Antibody mutations against the S4 domain of a tyrosine--tRNA ligase

The target is the S4 RNA-binding domain of tyrosine--tRNA ligase from Gluconobacter oxydans.

Target sequence: LPAFRVFQEAGLAASGGEARRLIRGGGGRVNDVVVSDENQTFTLDDLRDGVLKVSYGKKKHILLRPV

Starting antibody Fv, numbered sequentially along each chain: VH: QVQLPESGPRLVKPSETLSLTCSVSGESISNGFYAWTWIRQHPGKGLEWIGNINYKGTTKYSPSLKTRLTISIDTSKNQFYLRLNSATAADTAVYYCARQVNYELEIGLIIRYIDVWGQGTTVTVSS VL: DIVMTQSPLSLPVTPGEPASISCRSSQSLLQSGGKSNLDWYLQKPGQSPQLLIYLVSFRASGVPDRFSGSGSGTYFTLKISRVEAEDVGVYYCMQGTKSPFTFGQGTKVEIK

Backbone model:
Amino acid sequence: LPAFRVFQEAGLAASGGEARRLIRGGGGRVNDVVVSDENQTFTLDDLRDGVLKVSYGKKKHILLRPV
Amino acid sequence: QVQLPESGPRLVKPSETLSLTCSVSGESISNGFYAWTWIRQHPGKGLEWIGNINYKGTTKYSPSLKTRLTISIDTSKNQFYLRLNSATAADTAVYYCARQVNYELEIGLIIRYIDVWGQGTTVTVSS
Amino acid sequence: DIVMTQSPLSLPVTPGEPASISCRSSQSLLQSGGKSNLDWYLQKPGQSPQLLIYLVSFRASGVPDRFSGSGSGTYFTLKISRVEAEDVGVYYCMQGTKSPFTFGQGTKVEIK
């Protein structure tokens, strides 16, 4: 599950291209860490308290949970 | 990059068990953001979802097949499996394994779609 | 079970013309937050299905922008703004909202 797809699906970017640009520009965070590679993938090891926190800027975030 | 080859016997006799293996390459099957899925397509017909399994072994089955169907997973081999007991000619189809994105966003919103398909394997149930 | 009904089932097209395929569900696919697990797949002749559109309107990687999806609730549309010869095949909608997950019957798009 690559980072750019996660940001798009979470509604933090309107398209895959916008998501890639957001990540390359340093505007996106996962678990409060800046993501620099738009193709970075996430697994269960990335969960904190059972969730993956995805953020745009400092004020918007979404929590993703495996089901 | 991610590939999902199907394997197993291509000819199954009636009343016997149809058994298929999906070997996942290019990523770990233990990824919790996916459900591992079987789909079939009868000759000249559309697509039918059979069922899926997640990394914990939790399954969902099509009600029409549930009594004959077992889907299982072996994370150490990076494989998942289809067993369909008491096969009949009606089970003749192309069988696909597939990767289904499957996770919850905030407030009970489920993201679910199939993003990778195997190449398919034809299984014929005949004497 | 949620029944998915596609229309038309056969769609002959001339290259360069627009095409439109509809998909109707027997129950609403709307979730909280306004998203619906409604996807479109293309199965080109002799190939496995491939994802075109997911979550109603999101194009999968590598899918040209001539493909677009729209809709809400129980009625959804796939549009091809200018059909190309490579677009032939069978298009399926699928709902991923309620198990068992179900496909439409398919729409065969072919050059006339």

All structures and binding changes described here are computational predictions, and none has been checked by measurement.

Trial 1 mutates heavy-chain glutamate 106 to isoleucine and tyrosine 113 to isoleucine, both in CDR-H3, and scores below the starting design, which remains the incumbent. Ile106 keeps the backbone hydrogen bond to target Leu63 and adds packing along that strand. Ile113, however, has no stable contact, whereas Tyr113 both rests against and hydrogen-bonds to Glu9 on a target helix. Giving up that polar partner is the likelier cost, though the mutations are not separated.

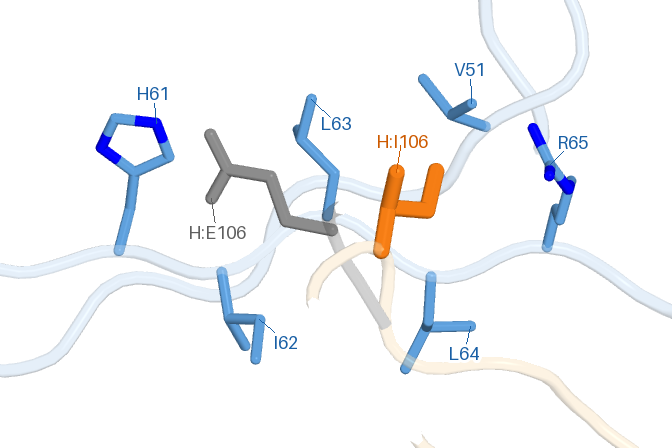
Heavy-chain glutamate 106 to isoleucine beside target residues His61 to Arg65, with the old side chain gray, the new one orange and the target blue. In every panel, a dashed line is a polar contact in that particular model; the text counts only contacts that most of the models share.

Trial 2 changes heavy-chain alanine 35 to serine, valine 101 to leucine, tyrosine 103 to phenylalanine and isoleucine 111 to leucine, for a large predicted loss. The variant cannot be placed reliably on the target. Of the original residues, only Tyr103 is substantially engaged, lying against target Leu1 and Leu64 and hydrogen-bonding to Glu9. Phenylalanine lacks the hydroxyl for that bond, but the other mutations could also disturb the loops.

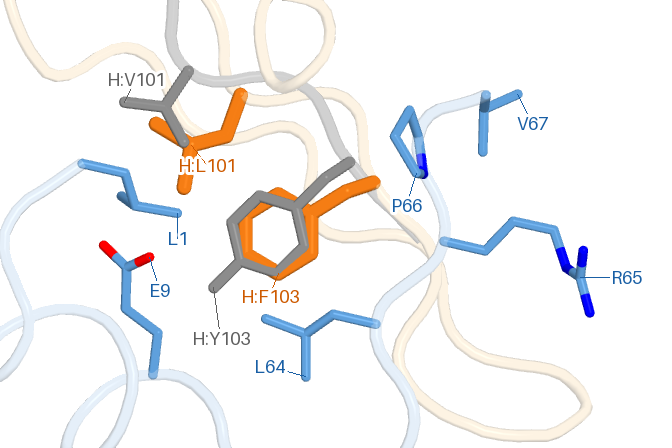
Heavy-chain tyrosine 103 to phenylalanine and valine 101 to leucine, with target Leu1, Glu9 and Leu64.

In trial 3, heavy-chain asparagine 54 to methionine, valine 101 to asparagine, tyrosine 103 to methionine and leucine 105 to phenylalanine together score far below the incumbent. No dependable bound structure emerges. Methionine is a poor substitute for the hydrogen bonds from Asn54 to the target Val67 backbone and from Tyr103 to Glu9. Leu105 normally sits against target Ala10, Ile62 and Leu64, where a rigid ring may not fit.

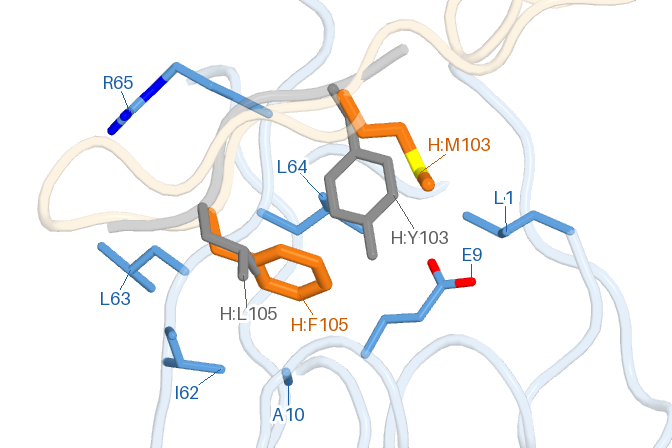
Heavy-chain leucine 105 to phenylalanine and tyrosine 103 to methionine, with target Glu9, Ala10, Ile62 and Leu64.

Trial 4 takes heavy-chain asparagine 102 to isoleucine, glutamate 104 to leucine, leucine 105 to arginine and isoleucine 111 to histidine. The set is computed to be strongly unfavorable, with an uncertain binding mode. Leucine cannot reproduce the salt bridge between Glu104 and target Arg65, and Arg105 would bring a charge to a hydrophobic patch. Either seems more damaging than replacing Asn102 and Ile111, which only graze the target.

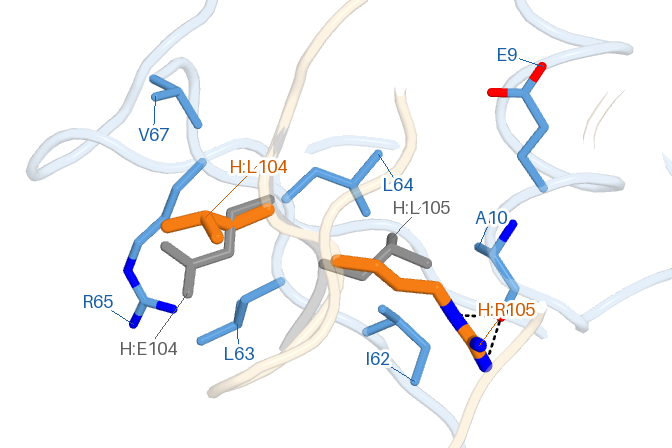
Heavy-chain leucine 105 to arginine and glutamate 104 to leucine, with target Ala10, Ile62, Leu64 and Arg65.

Trial 5, heavy-chain asparagine 102 to glycine with tyrosine 103 to glutamate, gives a large predicted loss. The complex is too uncertain to read contacts from. In the incumbent's arrangement, Glu103 would set a negative charge near target Glu9 and remove the ring covering Leu1 and Leu64. Glycine may also loosen CDR-H3.

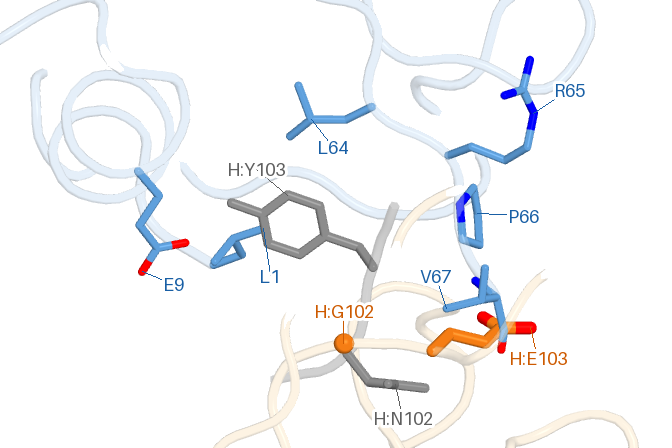
Heavy-chain tyrosine 103 to glutamate and asparagine 102 to glycine, overlaid on the incumbent's pose near target Leu1, Glu9 and Leu64.

Trial 6 pairs heavy-chain leucine 105 to proline with aspartate 115 to alanine and scores far below the incumbent. Again the placement is unreliable. Position 105 lies between Glu104 and Glu106, whose backbones pair with target Arg65 and Leu63. Proline could distort that pairing while giving up leucine's hydrophobic reach. Asp115 has no lasting target contact, though it may support the loop's base.

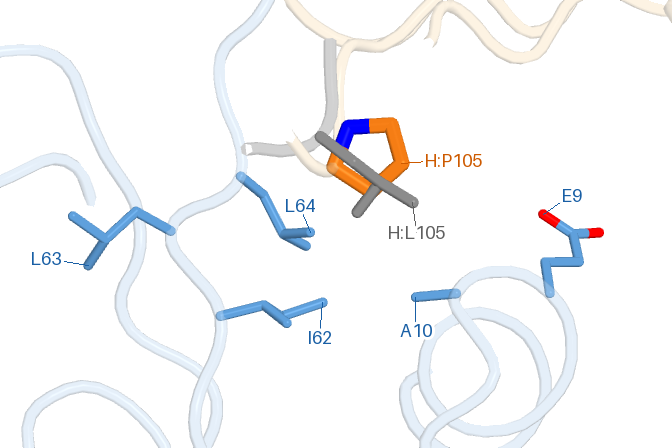
Heavy-chain leucine 105 to proline, with target Ala10, Ile62 and Leu64.

Trial 7 combines heavy-chain asparagine 54 to aspartate and lysine 56 to arginine with light-chain arginine 59 to glutamine and lysine 98 to histidine. The result is a predicted gain, and the variant becomes the incumbent. In CDR-H2, the hydrogen bond to the target Val67 backbone passes from position 54 to the previously unengaged 56. Arginine's long, donor-rich side chain suits backbone oxygens at a chain end. Heavy-chain Asn102 also settles against Val67, and Glu106 against target Ile62. Neither light-chain position engages the target before or after, and no single mutation can be credited.

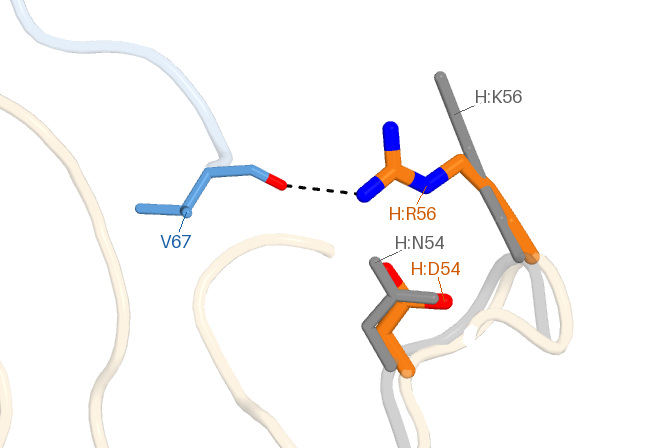
Heavy-chain asparagine 54 to aspartate and lysine 56 to arginine, beside target Val67.

Trial 8 mutates heavy-chain tyrosine 55 to glutamate and scores about level with the incumbent, so it is not kept. Glutamate still lies against target Leu44, suggesting that this contact needs no ring. Heavy-chain Asn31 gains hydrogen bonds to target Thr43 and Leu44, while heavy-chain Phe33 leaves target Phe42 and Asn102 leaves Val67. These shifts may cancel.

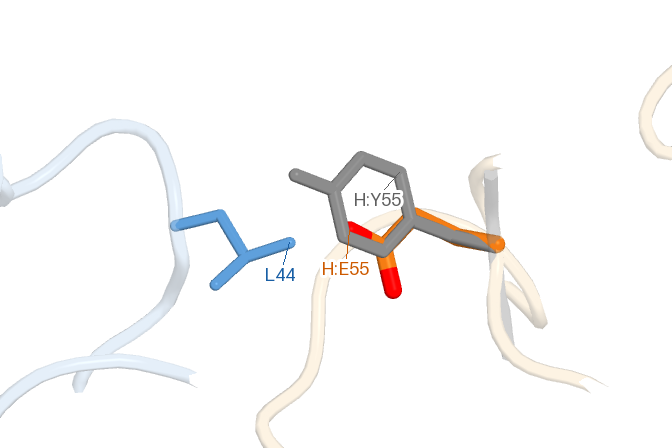
Heavy-chain tyrosine 55 to glutamate, beside target Leu44.

In trial 9, heavy-chain tyrosine 34 to aspartate with light-chain serine 61 to valine is computed to be unfavorable. Tyr34, in CDR-H1, covers target Leu1 and hydrogen-bonds to its backbone, and the short aspartate does neither. Val61, in CDR-L2, exchanges serine's hydrogen bond to target Arg5 for packing on Phe4. The new nonpolar contact apparently does not repay what the pair gives up.

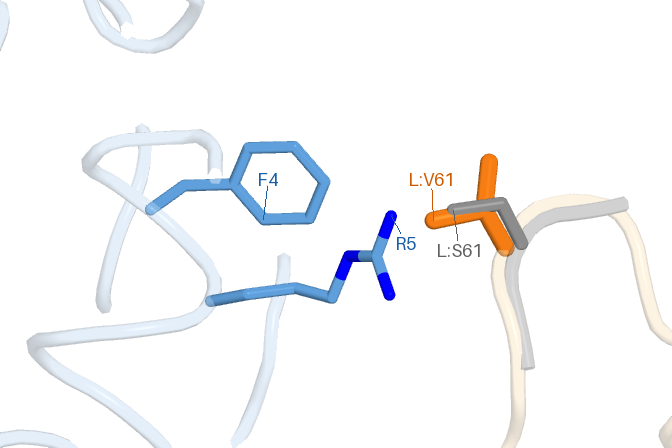
Light-chain serine 61 to valine, with target Phe4 and Arg5.

Trial 10 changes heavy-chain asparagine 31 to threonine, phenylalanine 33 to proline, isoleucine 110 to asparagine and aspartate 115 to glutamate, and brings a large predicted loss. Phe33 spans target Leu1, Phe42, Thr43 and Pro66, whereas proline reaches only Pro66, a plausible main cost. Asn110 lets go of Val67, and Thr31 trades a hydrogen bond to the Phe42 backbone for contacts with Thr43 and Leu44. Glu115 forms a salt bridge with target Arg5, but light-chain Ser61 loses its bond to that same residue.

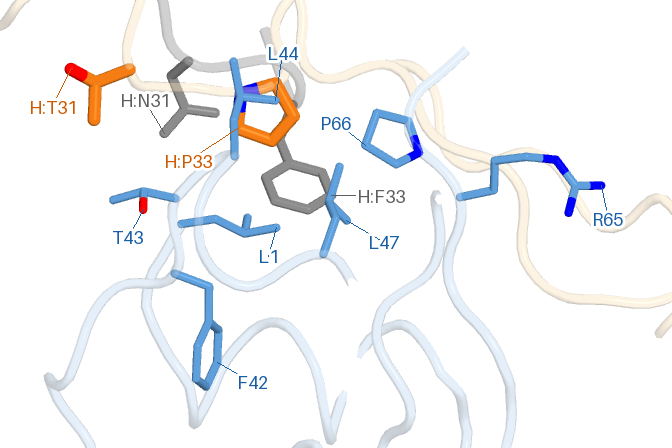
Heavy-chain phenylalanine 33 to proline and asparagine 31 to threonine, with target Leu1, Phe42, Thr43, Leu44 and Pro66.

Trial 11, heavy-chain isoleucine 107 to threonine, scores above the incumbent and replaces it. Ile107 has no stable target contact, and threonine only brushes target Ile62, while heavy-chain Val101 now meets target Leu1. A smaller, polar side chain may suit this part of CDR-H3, but the contacts explain little of the gain.

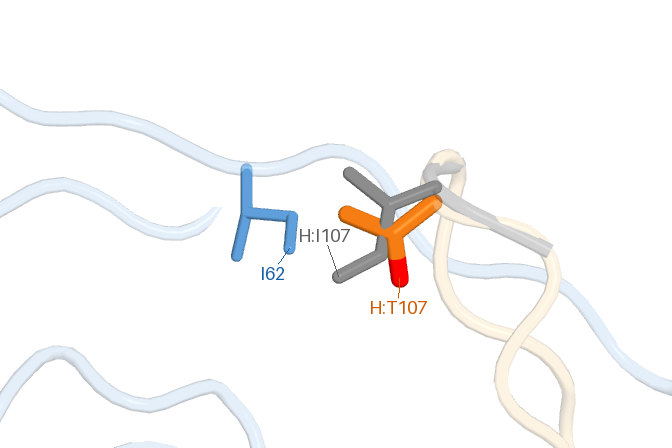
Heavy-chain isoleucine 107 to threonine, beside target Ile62.

Trial 12 mutates heavy-chain isoleucine 110 to threonine, with essentially no predicted change, and the incumbent stays. Threonine loses isoleucine's packing against target Val67, so that contact seems dispensable. By inference, its loss is unlikely to account for trial 10.

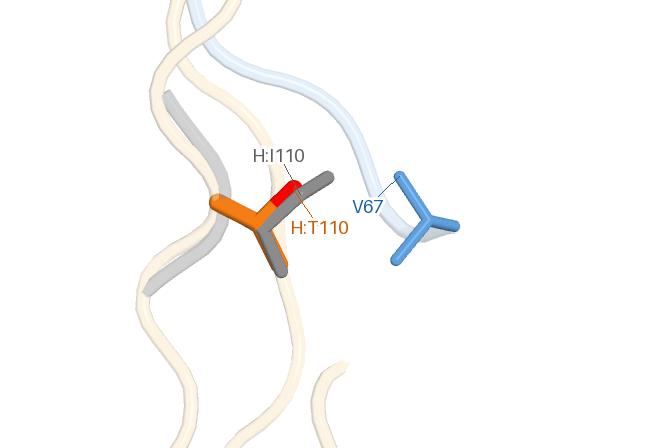
Heavy-chain isoleucine 110 to threonine, beside target Val67.

Trial 13 makes heavy-chain tyrosine 103 to serine and tyrosine 113 to tryptophan, along with light-chain tyrosine 54 to arginine and phenylalanine 58 to histidine. The combination is computed to be strongly unfavorable and yields no trustworthy complex. All the original residues contact target Glu9, the tyrosines through hydrogen bonds. Although arginine could in principle pair with glutamate, the mutations probably dismantle a closely fitted aromatic surround. Serine is also too short to cover target Leu1 and Leu64.

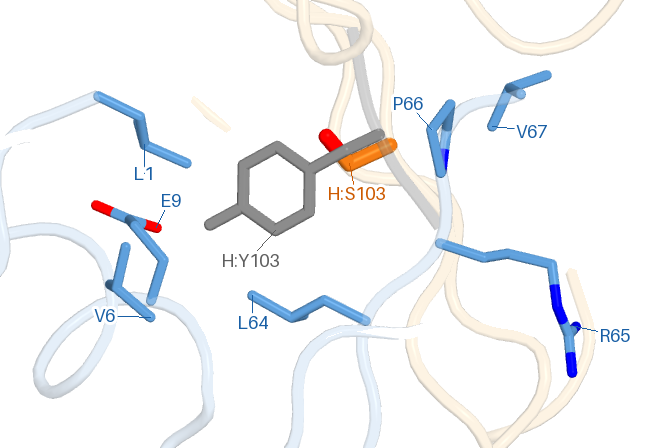
Heavy-chain tyrosine 103 to serine, with target Leu1, Glu9 and Leu64.

Trial 14 joins heavy-chain leucine 105 to proline with aspartate 115 to tyrosine, for a large predicted loss. As in trial 6, no reliable binding mode is found. The shared proline points to the leucine's packing and the neighboring strand pairing as the cause, but both trials also remove Asp115, so the attribution remains open.

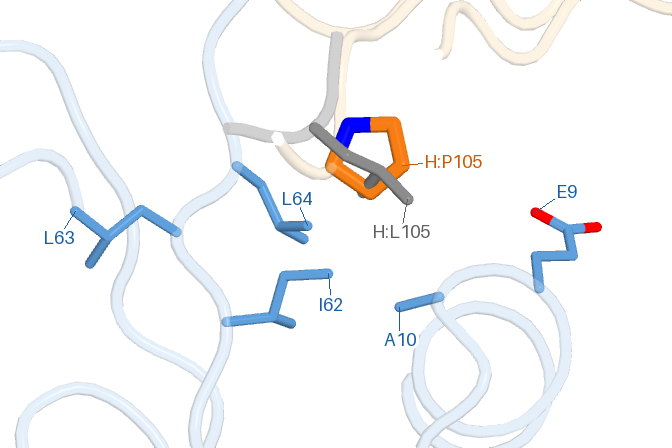
Heavy-chain leucine 105 to proline, near target Ala10 and Ile62 to Leu64.

In trial 15, heavy-chain tyrosine 113 to phenylalanine scores below the incumbent. The ring still rests on target Glu9 and now touches Arg5, but the hydrogen bond to Glu9 is gone. The contacts of heavy-chain Val101 with Leu1 and light-chain Ser61 with Arg5 also disappear. Because only the hydroxyl is removed, this is the clearest evidence that packing alone is insufficient here, and it agrees with trial 1.

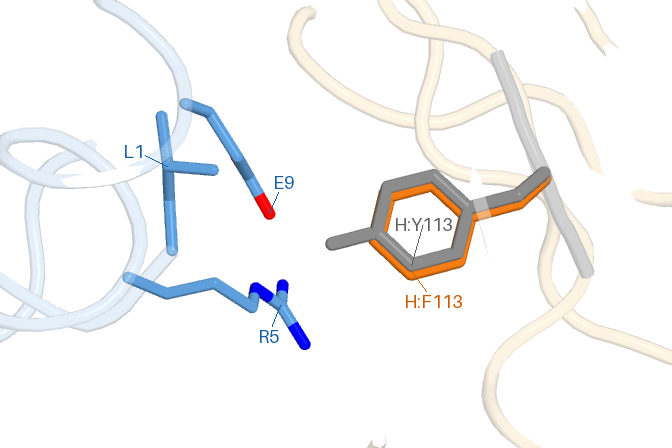
Heavy-chain tyrosine 113 to phenylalanine, with target Leu1, Arg5 and Glu9.

Trial 16 combines heavy-chain tyrosine 55 to glutamate with leucine 109 to aspartate, is computed to be favorable, and becomes the incumbent. Glu55 keeps the contact with target Leu44. Heavy-chain Asn31 exchanges its bond to the Phe42 backbone for hydrogen bonds to Thr43, Leu44 and Asp45, and Phe33 moves off Phe42. Position 109 engages the target with neither side chain. Since Glu55 alone is neutral in trial 8, Asp109 may help indirectly, perhaps by replacing an unused hydrophobic group, but this background also carries Thr107.

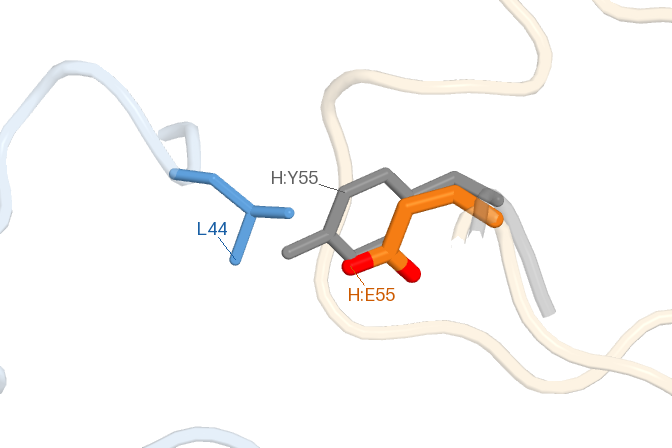
Heavy-chain tyrosine 55 to glutamate, next to target Leu44.

This incumbent is the best design overall, scoring far above the start with a confidently predicted interface. It carries heavy-chain Asp54, Glu55, Arg56, Thr107 and Asp109, and light-chain Gln59 and His98.

Final sequence: VH: QVQLPESGPRLVKPSETLSLTCSVSGESISNGFYAWTWIRQHPGKGLEWIGNIDERGTTKYSPSLKTRLTISIDTSKNQFYLRLNSATAADTAVYYCARQVNYELETGDIIRYIDVWGQGTTVTVSS VL: DIVMTQSPLSLPVTPGEPASISCRSSQSLLQSGGKSNLDWYLQKPGQSPQLLIYLVSFQASGVPDRFSGSGSGTYFTLKISRVEAEDVGVYYCMQGTHSPFTFGQGTKVEIK

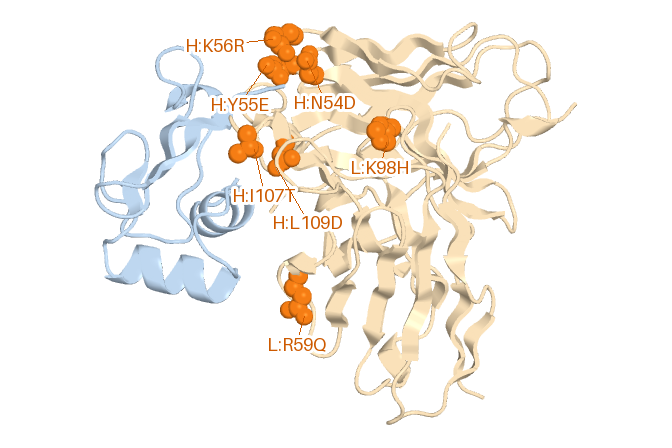
The final complex, with the target pale blue, the antibody pale orange and side chains that differ from the start as orange spheres.

The predictions favor surrounding target Glu9 with hydrogen-bonding aromatics: heavy-chain Tyr103 and Tyr113 and light-chain Tyr54, with light-chain Phe58 packed alongside. Along the target strand, they favor backbone pairing through heavy-chain 104 and 106, a glutamate at 104 for Arg65, and a leucine at 105 for Ala10, Ile62 and Leu64. In the models, heavy-chain Phe33 and Tyr34 supply the large side chains around target Leu1, heavy-chain Asn31 and Arg56 bond to the Thr43 to Asp45 stretch and Val67, and light-chain Ser61 bonds to Arg5. Leu1 and Val67 end the modelled sequence, so their contacts may differ in the full enzyme.

The predicted gains come from around this core, including polar residues at heavy-chain 107 and 109, while 55 and 110 tolerate change. The predictions argue against removing the Tyr113 hydroxyl, replacing Tyr103 or Leu105, and putting proline at heavy-chain 33 or 105. Only the first of those warnings rests on an isolated mutation.